A leucine on a helix of the proteasome subunit alpha from Thermoprotei offers a conspicuously nonpolar side chain in a site otherwise rich in charged groups. This subunit is the target, and the binder is a helical miniprotein of 71 residues.

Target sequence: MAFGPAAMGYDRAITIFSPDGSLYQVDYAFEAVKKGWTTLGVKTKAGVVLIGEKRKATQLLDVDSIEKVFILDDHVGCSFAGLASDGRILIDYARSQALQHRLIYDEPINIDYLTKLVSDVKQMYTQHGGVRPFGVALIIGGIDRGKTPKLLMTEPSGQFMPYYAVAIGQGGYTATEYFEKNYREDLNMQDTILLGIRALASTLKPGEKLAPSNIEVGFADVDSGMFRKMSFEERASILQKL

Starting binder sequence: MNDEEYRRYSREVLRIYRRLKRKLARQSHTPGDRRRHARLLARFARKLIRAFYSHDPRVWERVAELLRAEL

Predicted starting complex, target first:
């Protein structure tokens, strides 16, 4: 409630060192995204896939237990790059909104609308000079009513756009180049997933290979309309088909 | 709450909530009935949302039990 000298300095310190401090704060948020582990999504006529890279920073890190792809509701999932705590806040918000929509309207939430709700929260935080923007970009993907695949990405600024394929994080540029050369809308679901995995593989150093513990894969095909994550065994199996 | 716990719990709560909605619809004979039942459903919807932010599966289970008691 009352802000002490430190709270007052907190607001002014963010602004004082930069006359356009809100611009630099947004730039720092984008940099946090660029430094994150690579994540990507692909949408074809068969469905949508989200893939997140996980890196073993130390021997004691239980990488396989780390979550990078999240279920938001039965029909939609997401992944993010950037600050994990910020991503988790937005995931909790999105889950709450999706559940609330089902309680009120007895139907799954429209994926574009869900994305807009998340982006509106992010935009609100870019408008307040005393609060830093969310340092995270989210890729949201799933199947809307009418067997309609949807793939969208929200930026730290609160802007969002639909994509056929999108990649963010450390390998975002390289994976995007891969998509521009190889994307086709008429792929079946397995080939949609393989396209995403191959795009992620293209970001690795020569001689490096993906292991099942280094990725998470979530997908939804138009026939089921259900977003789910691949088991370890499923990831191992699909990686052998590279 | 991990993804599998979230999905399972939200499905169970929605299933019970929908049964309550159908039960109350069958019992709504007057405009007063409809208003009363809408208020009850709104209270449960608020409890479900608040329980979600607790991040505690035991709180979610308690809300599900309260819903079942209304059936």
């Amino acid at each position: 409630m009352a802000f002490g000298p430190a709270a007052m300095g907190y607001d002014r310190a963010i602004t004082i060192f930069s006359p356009d401090g809100s611009l630099y704060q947004v730039d720092y948020a984008f940099e946090a995204v660029k430094k994150g582990w690579t994540t990507l999504g692909v949408k074809t006529k068969a469905g949508v896939v989200l893939i997140g890279e996980k890196r073993k920073a130390t021997q004691l890190l239980d990488v396989d237990s780390i979550e990078k792809v999240f279920i938001l509701d039965d029909h939609v999932g997401c992944s993010f790059a950037g600050l994990a705590s910020d991503g988790r806040i937005l995931i909790d918000y999105a889950r709450s909104q999706a559940l609330q929509h089902r309680l009120i309207y007895d139907e799954p939430i429209n994926i574009d609308y869900l994305t807009k709700l998340v982006s509106d929260v992010k935009q609100m935080y870019t408008q307040h000079g005393g609060v830093r923007p969310f340092g995270v970009a989210l890729i949201i993907g799933g199947i809307d009513r009418g067997k309609t695949p949807k793939l969208l990405m929200t930026e730290p600024s609160g802007q969002f756009m639909p994509y056929y394929a999108v990649a963010i994080g450390q390998g975002g540029y390289t994976a995007t180049e891969y998509f521009e050369k190889n994307y086709r809308e008429d792929l079946n679901m397995q080939d949609t997933i393989l396209l995403g995995i191959r795009a992620l593989a293209s970001t690795l150093k020569p001689g490096e290979k993906l292991a099942p513990s280094n990725i998470e894969v979530g997908f939804a095909d138009v026939d089921s309309g259900m977003f789910r994550k691949m088991s370890f065994e499923e990831r191992a199996s699909i990686l052998q088909k590279l | 709450m991990n993804d599998e716990e979230y999905r399972r719990y939200s499905r169970e709560v929605l299933r019970i909530y929908r049964r309550l909605k159908r039960k109350l619809a069958r019992q709504s004979h007057t405009p007063g009935d409809r208003r009363r039942h809408a208020r009850l459903l709104a209270r449960f919807a608020r409890k479900l949302i608040r329980a979600f932010y607790s991040h505690d599966p035991r709180v979610w289970e308690r809300v599900a039990e309260l819903l079942r008691a209304e059936l």

The leucine is target L103. Its helix also carries D92, R95, S96 and L99, while a nearby target strand supplies I71 and loops supply D74 and D106. All structures and binding outcomes here are computed, not measured. Each mutant is compared with the baseline, the best design so far, which is initially the starting binder.

## Mutant 1: L48→E

Binder L48, in helix 2, rests against target L103. With glutamate in its place, the mutant is predicted to be a weaker binder than the baseline. No reliable bound arrangement emerges, plausibly because burying a carboxylate against leucine costs hydration without supplying a partner charge. L48 stays.

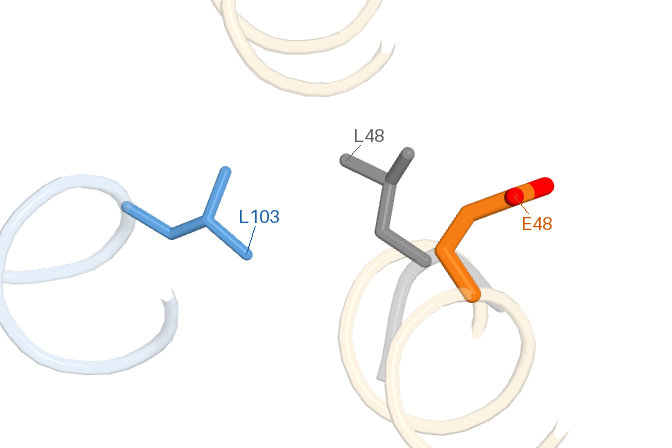
L48→E beside target L103, with the old side chain gray, the new one orange and the target's residues blue. Dashes in these pictures mark polar contacts in a single prediction; the text goes by what most predictions agree on, which may be fewer bonds.

## Mutant 2: Y6→Q and R11→K

In binder helix 1, Y6 lies against target R95 and hydrogen-bonds to the backbone of target L72 and R95, while R11 forms a salt bridge with target D74. The double replacement underperforms the baseline in the prediction and is dropped. The complex cannot be modelled with confidence. Losing the aromatic ring may matter, but this comparison cannot separate the two changes.

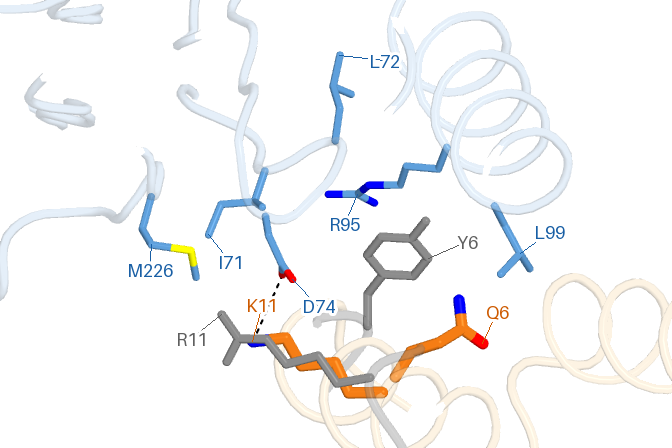
Y6→Q and R11→K with target L72, D74 and R95.

## Mutant 3: R11→G

Here binder R11, the partner of target D74, is replaced alone. Predicted binding is weaker than the baseline's, so arginine remains. There is no dependable bound structure to inspect, although glycine's flexibility could destabilize helix 1, quite apart from the loss of charge.

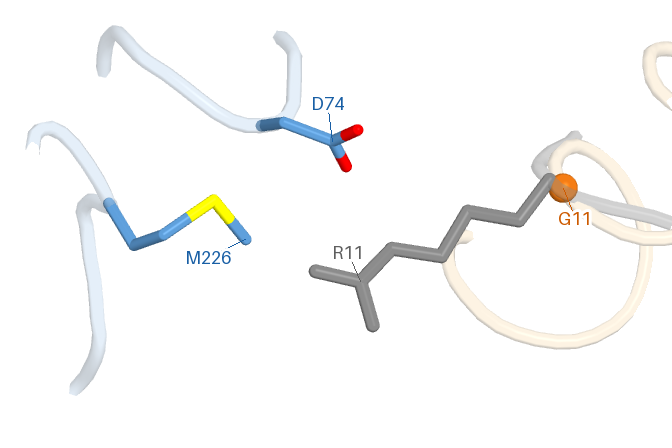
R11→G with target D74 and M226.

## Mutant 4: A45→R

Binder A45, in helix 2, only grazes target L103. Against the baseline, the arginine mutant is computed to bind more strongly, and it becomes the new baseline. R45 lies against both target L103 and I104, suggesting that its long hydrocarbon stem covers nonpolar surface that alanine cannot reach.

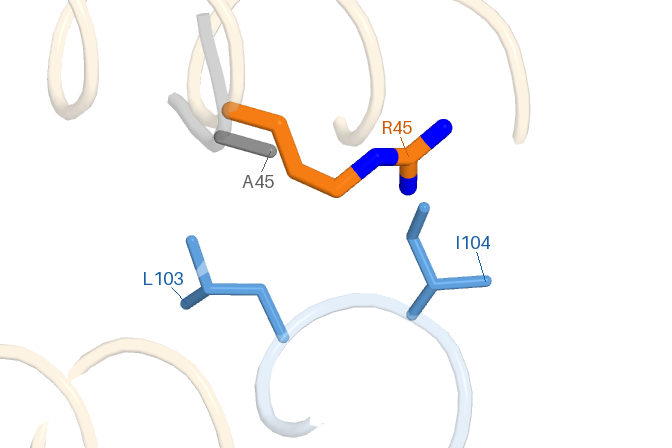
A45→R with target L103 and I104.

## Mutant 5: F52→V

Binder F52, in helix 2, presses against target D92, R95 and S96. The valine mutant is predicted to be a far stronger binder than the baseline, and the replacement is carried forward.

V52 still touches target R95 and S96 but leaves D92. Elsewhere, the gains include binder D3 packing against target K229 and binder I49 against target S96. Binder Y6 loses its hydrogen bond to target R95, and binder L14 parts from target L99. The ring may be too bulky for this polar patch, with valine letting the helices settle more favorably.

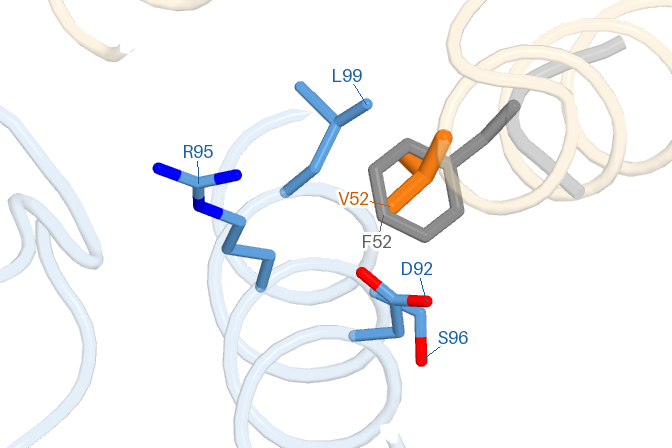
F52→V with target D92, R95, S96 and L99.

## Mutant 6: E4→Q

Binder E4, in helix 1, makes only glancing contact with target I71. The mutant matches the baseline in predicted binding and is not adopted. Glutamine is just as peripheral, which probably explains why removing the charge matters little.

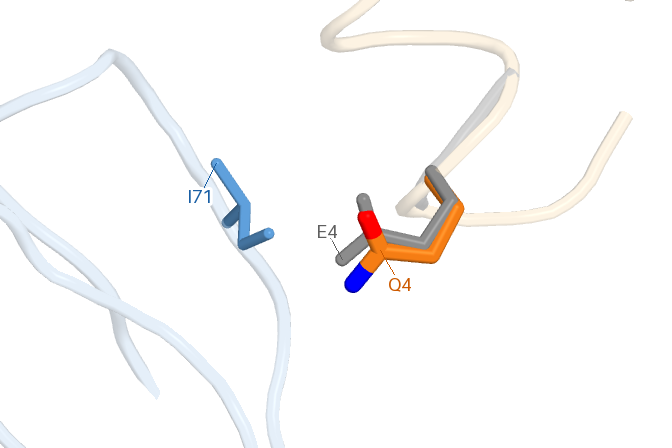
E4→Q with target I71.

## Mutant 7: R18→L and H55→G

Binder R18, in helix 1, sits near the like charge of target R102. Binder H55, in a loop, touches target D92 and hydrogen-bonds to it and to target R88. With both replaced, modelled binding is comparable to that of the baseline, which stands.

L18 meets target D106, G55 has no lasting contact, and binder Y53 reaches target Y93. Binder K21 loses its salt bridge to target D106. Relief of repulsion may offset the lost bonds, or each change may simply matter little.

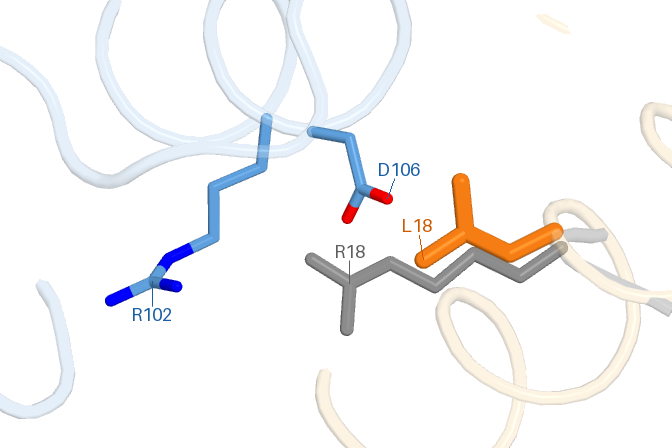
R18→L with target R102 and D106.

## Mutant 8: V52→E

Binder V52 sits against target R95 and S96. Relative to the baseline, glutamate gives weaker predicted binding, so valine is kept. E52 still touches target R95 but brings its negative charge close to target D92, a likely source of repulsion. Target L99 also loses contact with binder W60 while regaining binder L14.

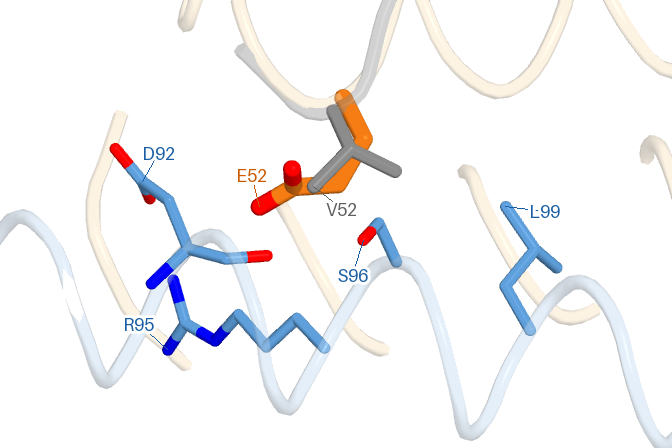
V52→E with target D92, R95, S96 and L99.

## Mutant 9: R11→K

Binder R11 still pairs with target D74. The lysine mutant is expected to be as effective a binder as the baseline, which is unchanged. K11 touches target D74 and preserves the salt bridge. This points to Y6→Q as the likelier liability in mutant 2, although the baseline has changed since then.

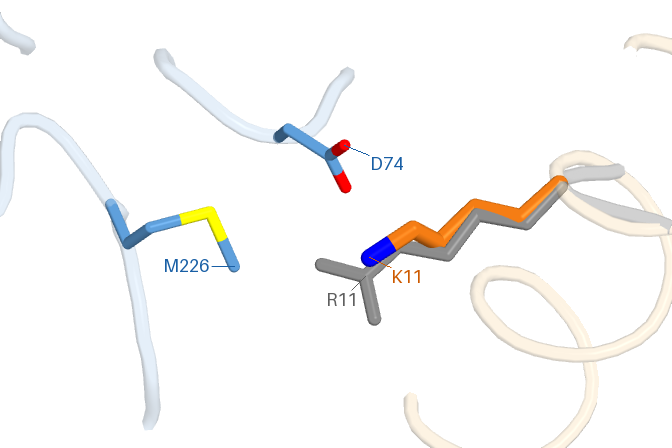
R11→K with target D74 and M226.

## Mutant 10: M1→A and V52→K

The binder's terminal M1 has no persistent target contact in this baseline, whereas V52 touches target R95 and S96. In the prediction, the pair underperforms the baseline by a wide margin and is discarded. No trustworthy complex is obtained. Lysine might be repelled by target R95, but a contribution from M1→A cannot be excluded.

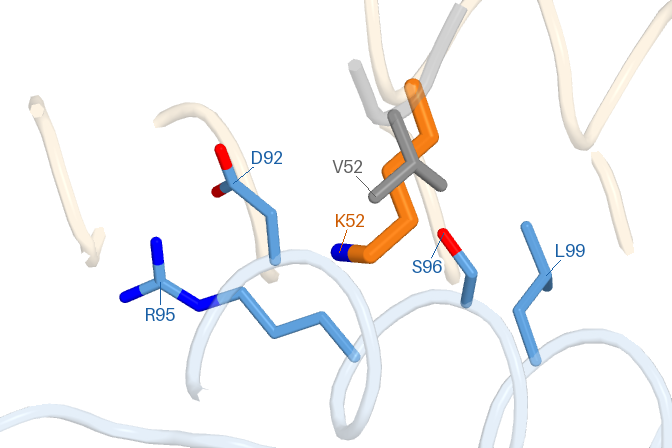
V52→K with target D92, R95, S96 and L99.

## Mutant 11: Y17→R and L48→M

Binder Y17 and L48 meet target L103 from helices 1 and 2, respectively. With both replaced, computed binding is far weaker than the baseline's, and neither change is kept.

R17 touches target L103, hydrogen-bonds to the backbone of target R102 and L103, and forms a salt bridge with target D106. M48, however, scarcely reaches target L103, and binder K21 loses its hydrogen bonds to the backbone of target L103 and I104. The new polar contacts may fail to repay looser packing around the leucine, though neither replacement can be blamed alone.

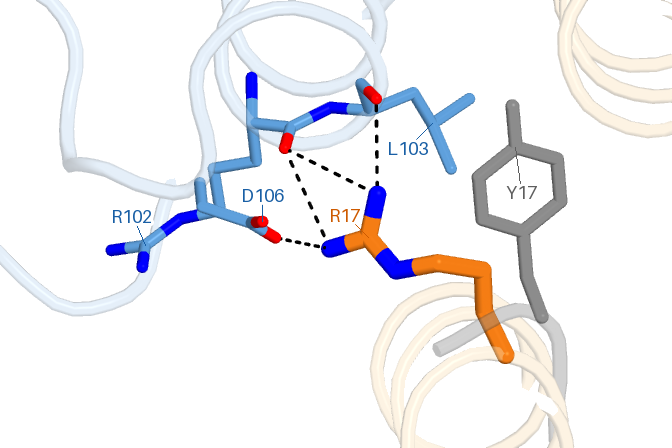
Y17→R with target R102, L103 and D106.

## Mutant 12: R18→L and L48→I

Binder R18 lies near positively charged target R102, and binder L48 contacts target L103. Set against the baseline, this mutant is predicted to bind more strongly, and both replacements enter the baseline.

I48 spans target L99 and L103. L18 rests on target D106, while binder K21 again loses its salt bridge there. Broader nonpolar packing and reduced repulsion could both contribute, since neither replacement is tested alone.

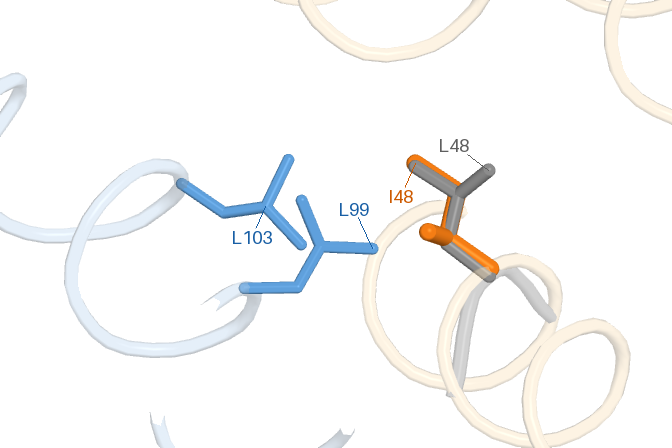
L48→I with target L99 and L103.

## Mutant 13: R11→T

In the new baseline, binder R11 retains its salt bridge to target D74. The threonine mutant is modelled as an equally effective binder, and R11 stays. T11 hardly reaches target D74, so the bridge appears dispensable here. That fits a backbone explanation for the earlier glycine result.

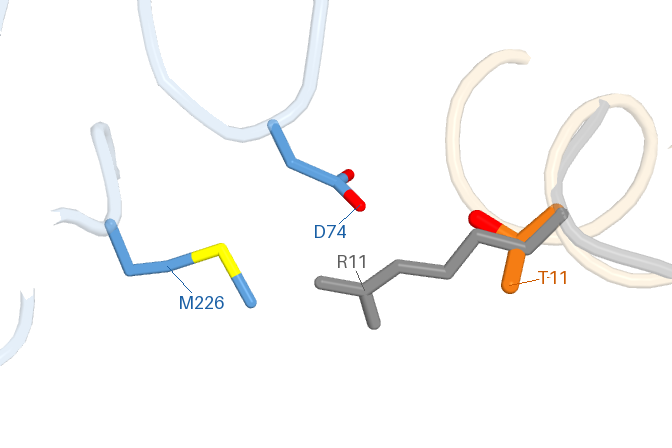
R11→T with target D74 and M226.

## Mutant 14: R7→L

Binder R7, in helix 1, lies on target I71, forms a salt bridge with target D74, and hydrogen-bonds to the backbone of target D74 and F227. The mutant matches the baseline in predicted affinity and is not carried forward. L7 keeps only the packing against target I71. Perhaps arginine's polar bonds barely repay the cost of displacing water.

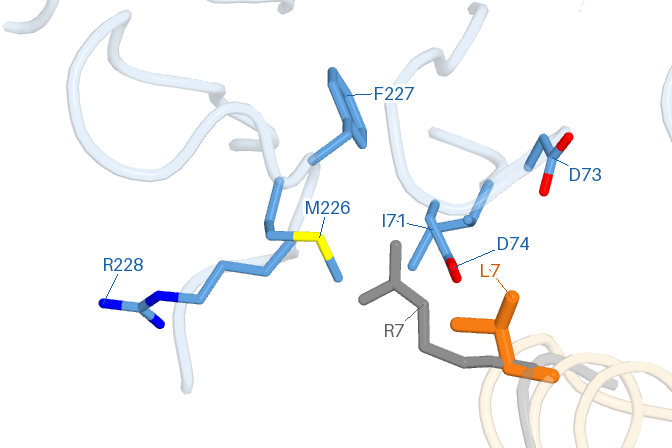
R7→L with target I71, D74 and F227.

## Mutant 15: H55→N

Binder H55 hydrogen-bonds from its loop to target D92. With asparagine, expected binding is comparable to the baseline's, so histidine remains. N55 also bonds to target D92, suggesting that an amide can stand in for the ring.

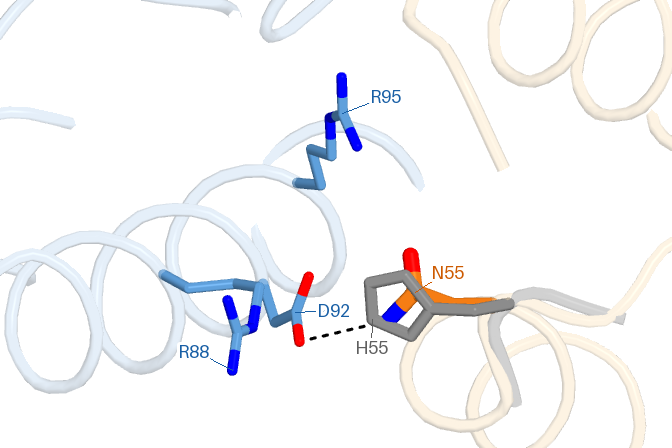
H55→N with target R88, D92 and R95.

## The resulting design

The best design overall is mutant 12, which carries R18→L, A45→R, L48→I and F52→V. It is predicted to bind far more strongly than the starting binder, and its interface is modelled with confidence.

Final binder sequence: MNDEEYRRYSREVLRIYLRLKRKLARQSHTPGDRRRHARLLARFRRKIIRAVYSHDPRVWERVAELLRAEL

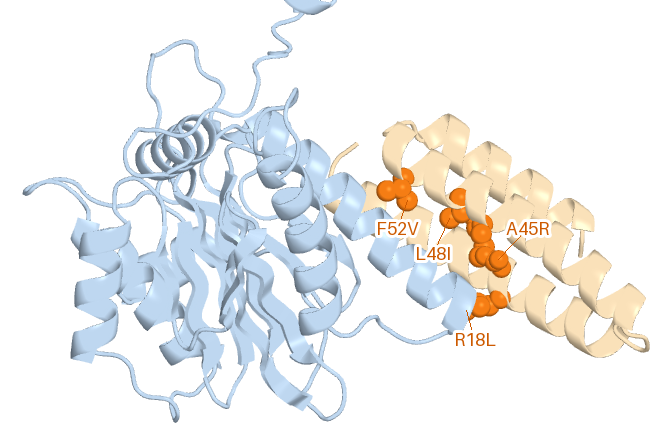
The whole final complex, with the target pale blue, the binder pale orange and the side chains that differ from the start as orange spheres.

## What the target wants from a binder

The predictions favor nonpolar cover over target L99, L103 and I104. Binder L14, Y17 and W60 contribute, together with a long side chain such as arginine at position 45. Isoleucine at 48 is favored when paired with leucine at 18, which removes a positive charge near target R102. The largest predicted gain comes from a compact, uncharged valine at binder position 52, facing target R95 and S96.

Around this center, binder D3 pairs with target R95 and K229, and binder I49 and Y53 meet target S96, though these positions are untested. Binder Y6 is probably worth keeping. Other binder positions are more permissive: 4 accepts glutamine, 7 leucine, 11 lysine or threonine, and 55 asparagine.

The predictions argue against a charge or a bulky ring at binder position 52, glutamate at 48, glycine at 11, and arginine at 17 combined with methionine at 48. On this surface, they tend to favor well-fitted packing over additional polar bonds.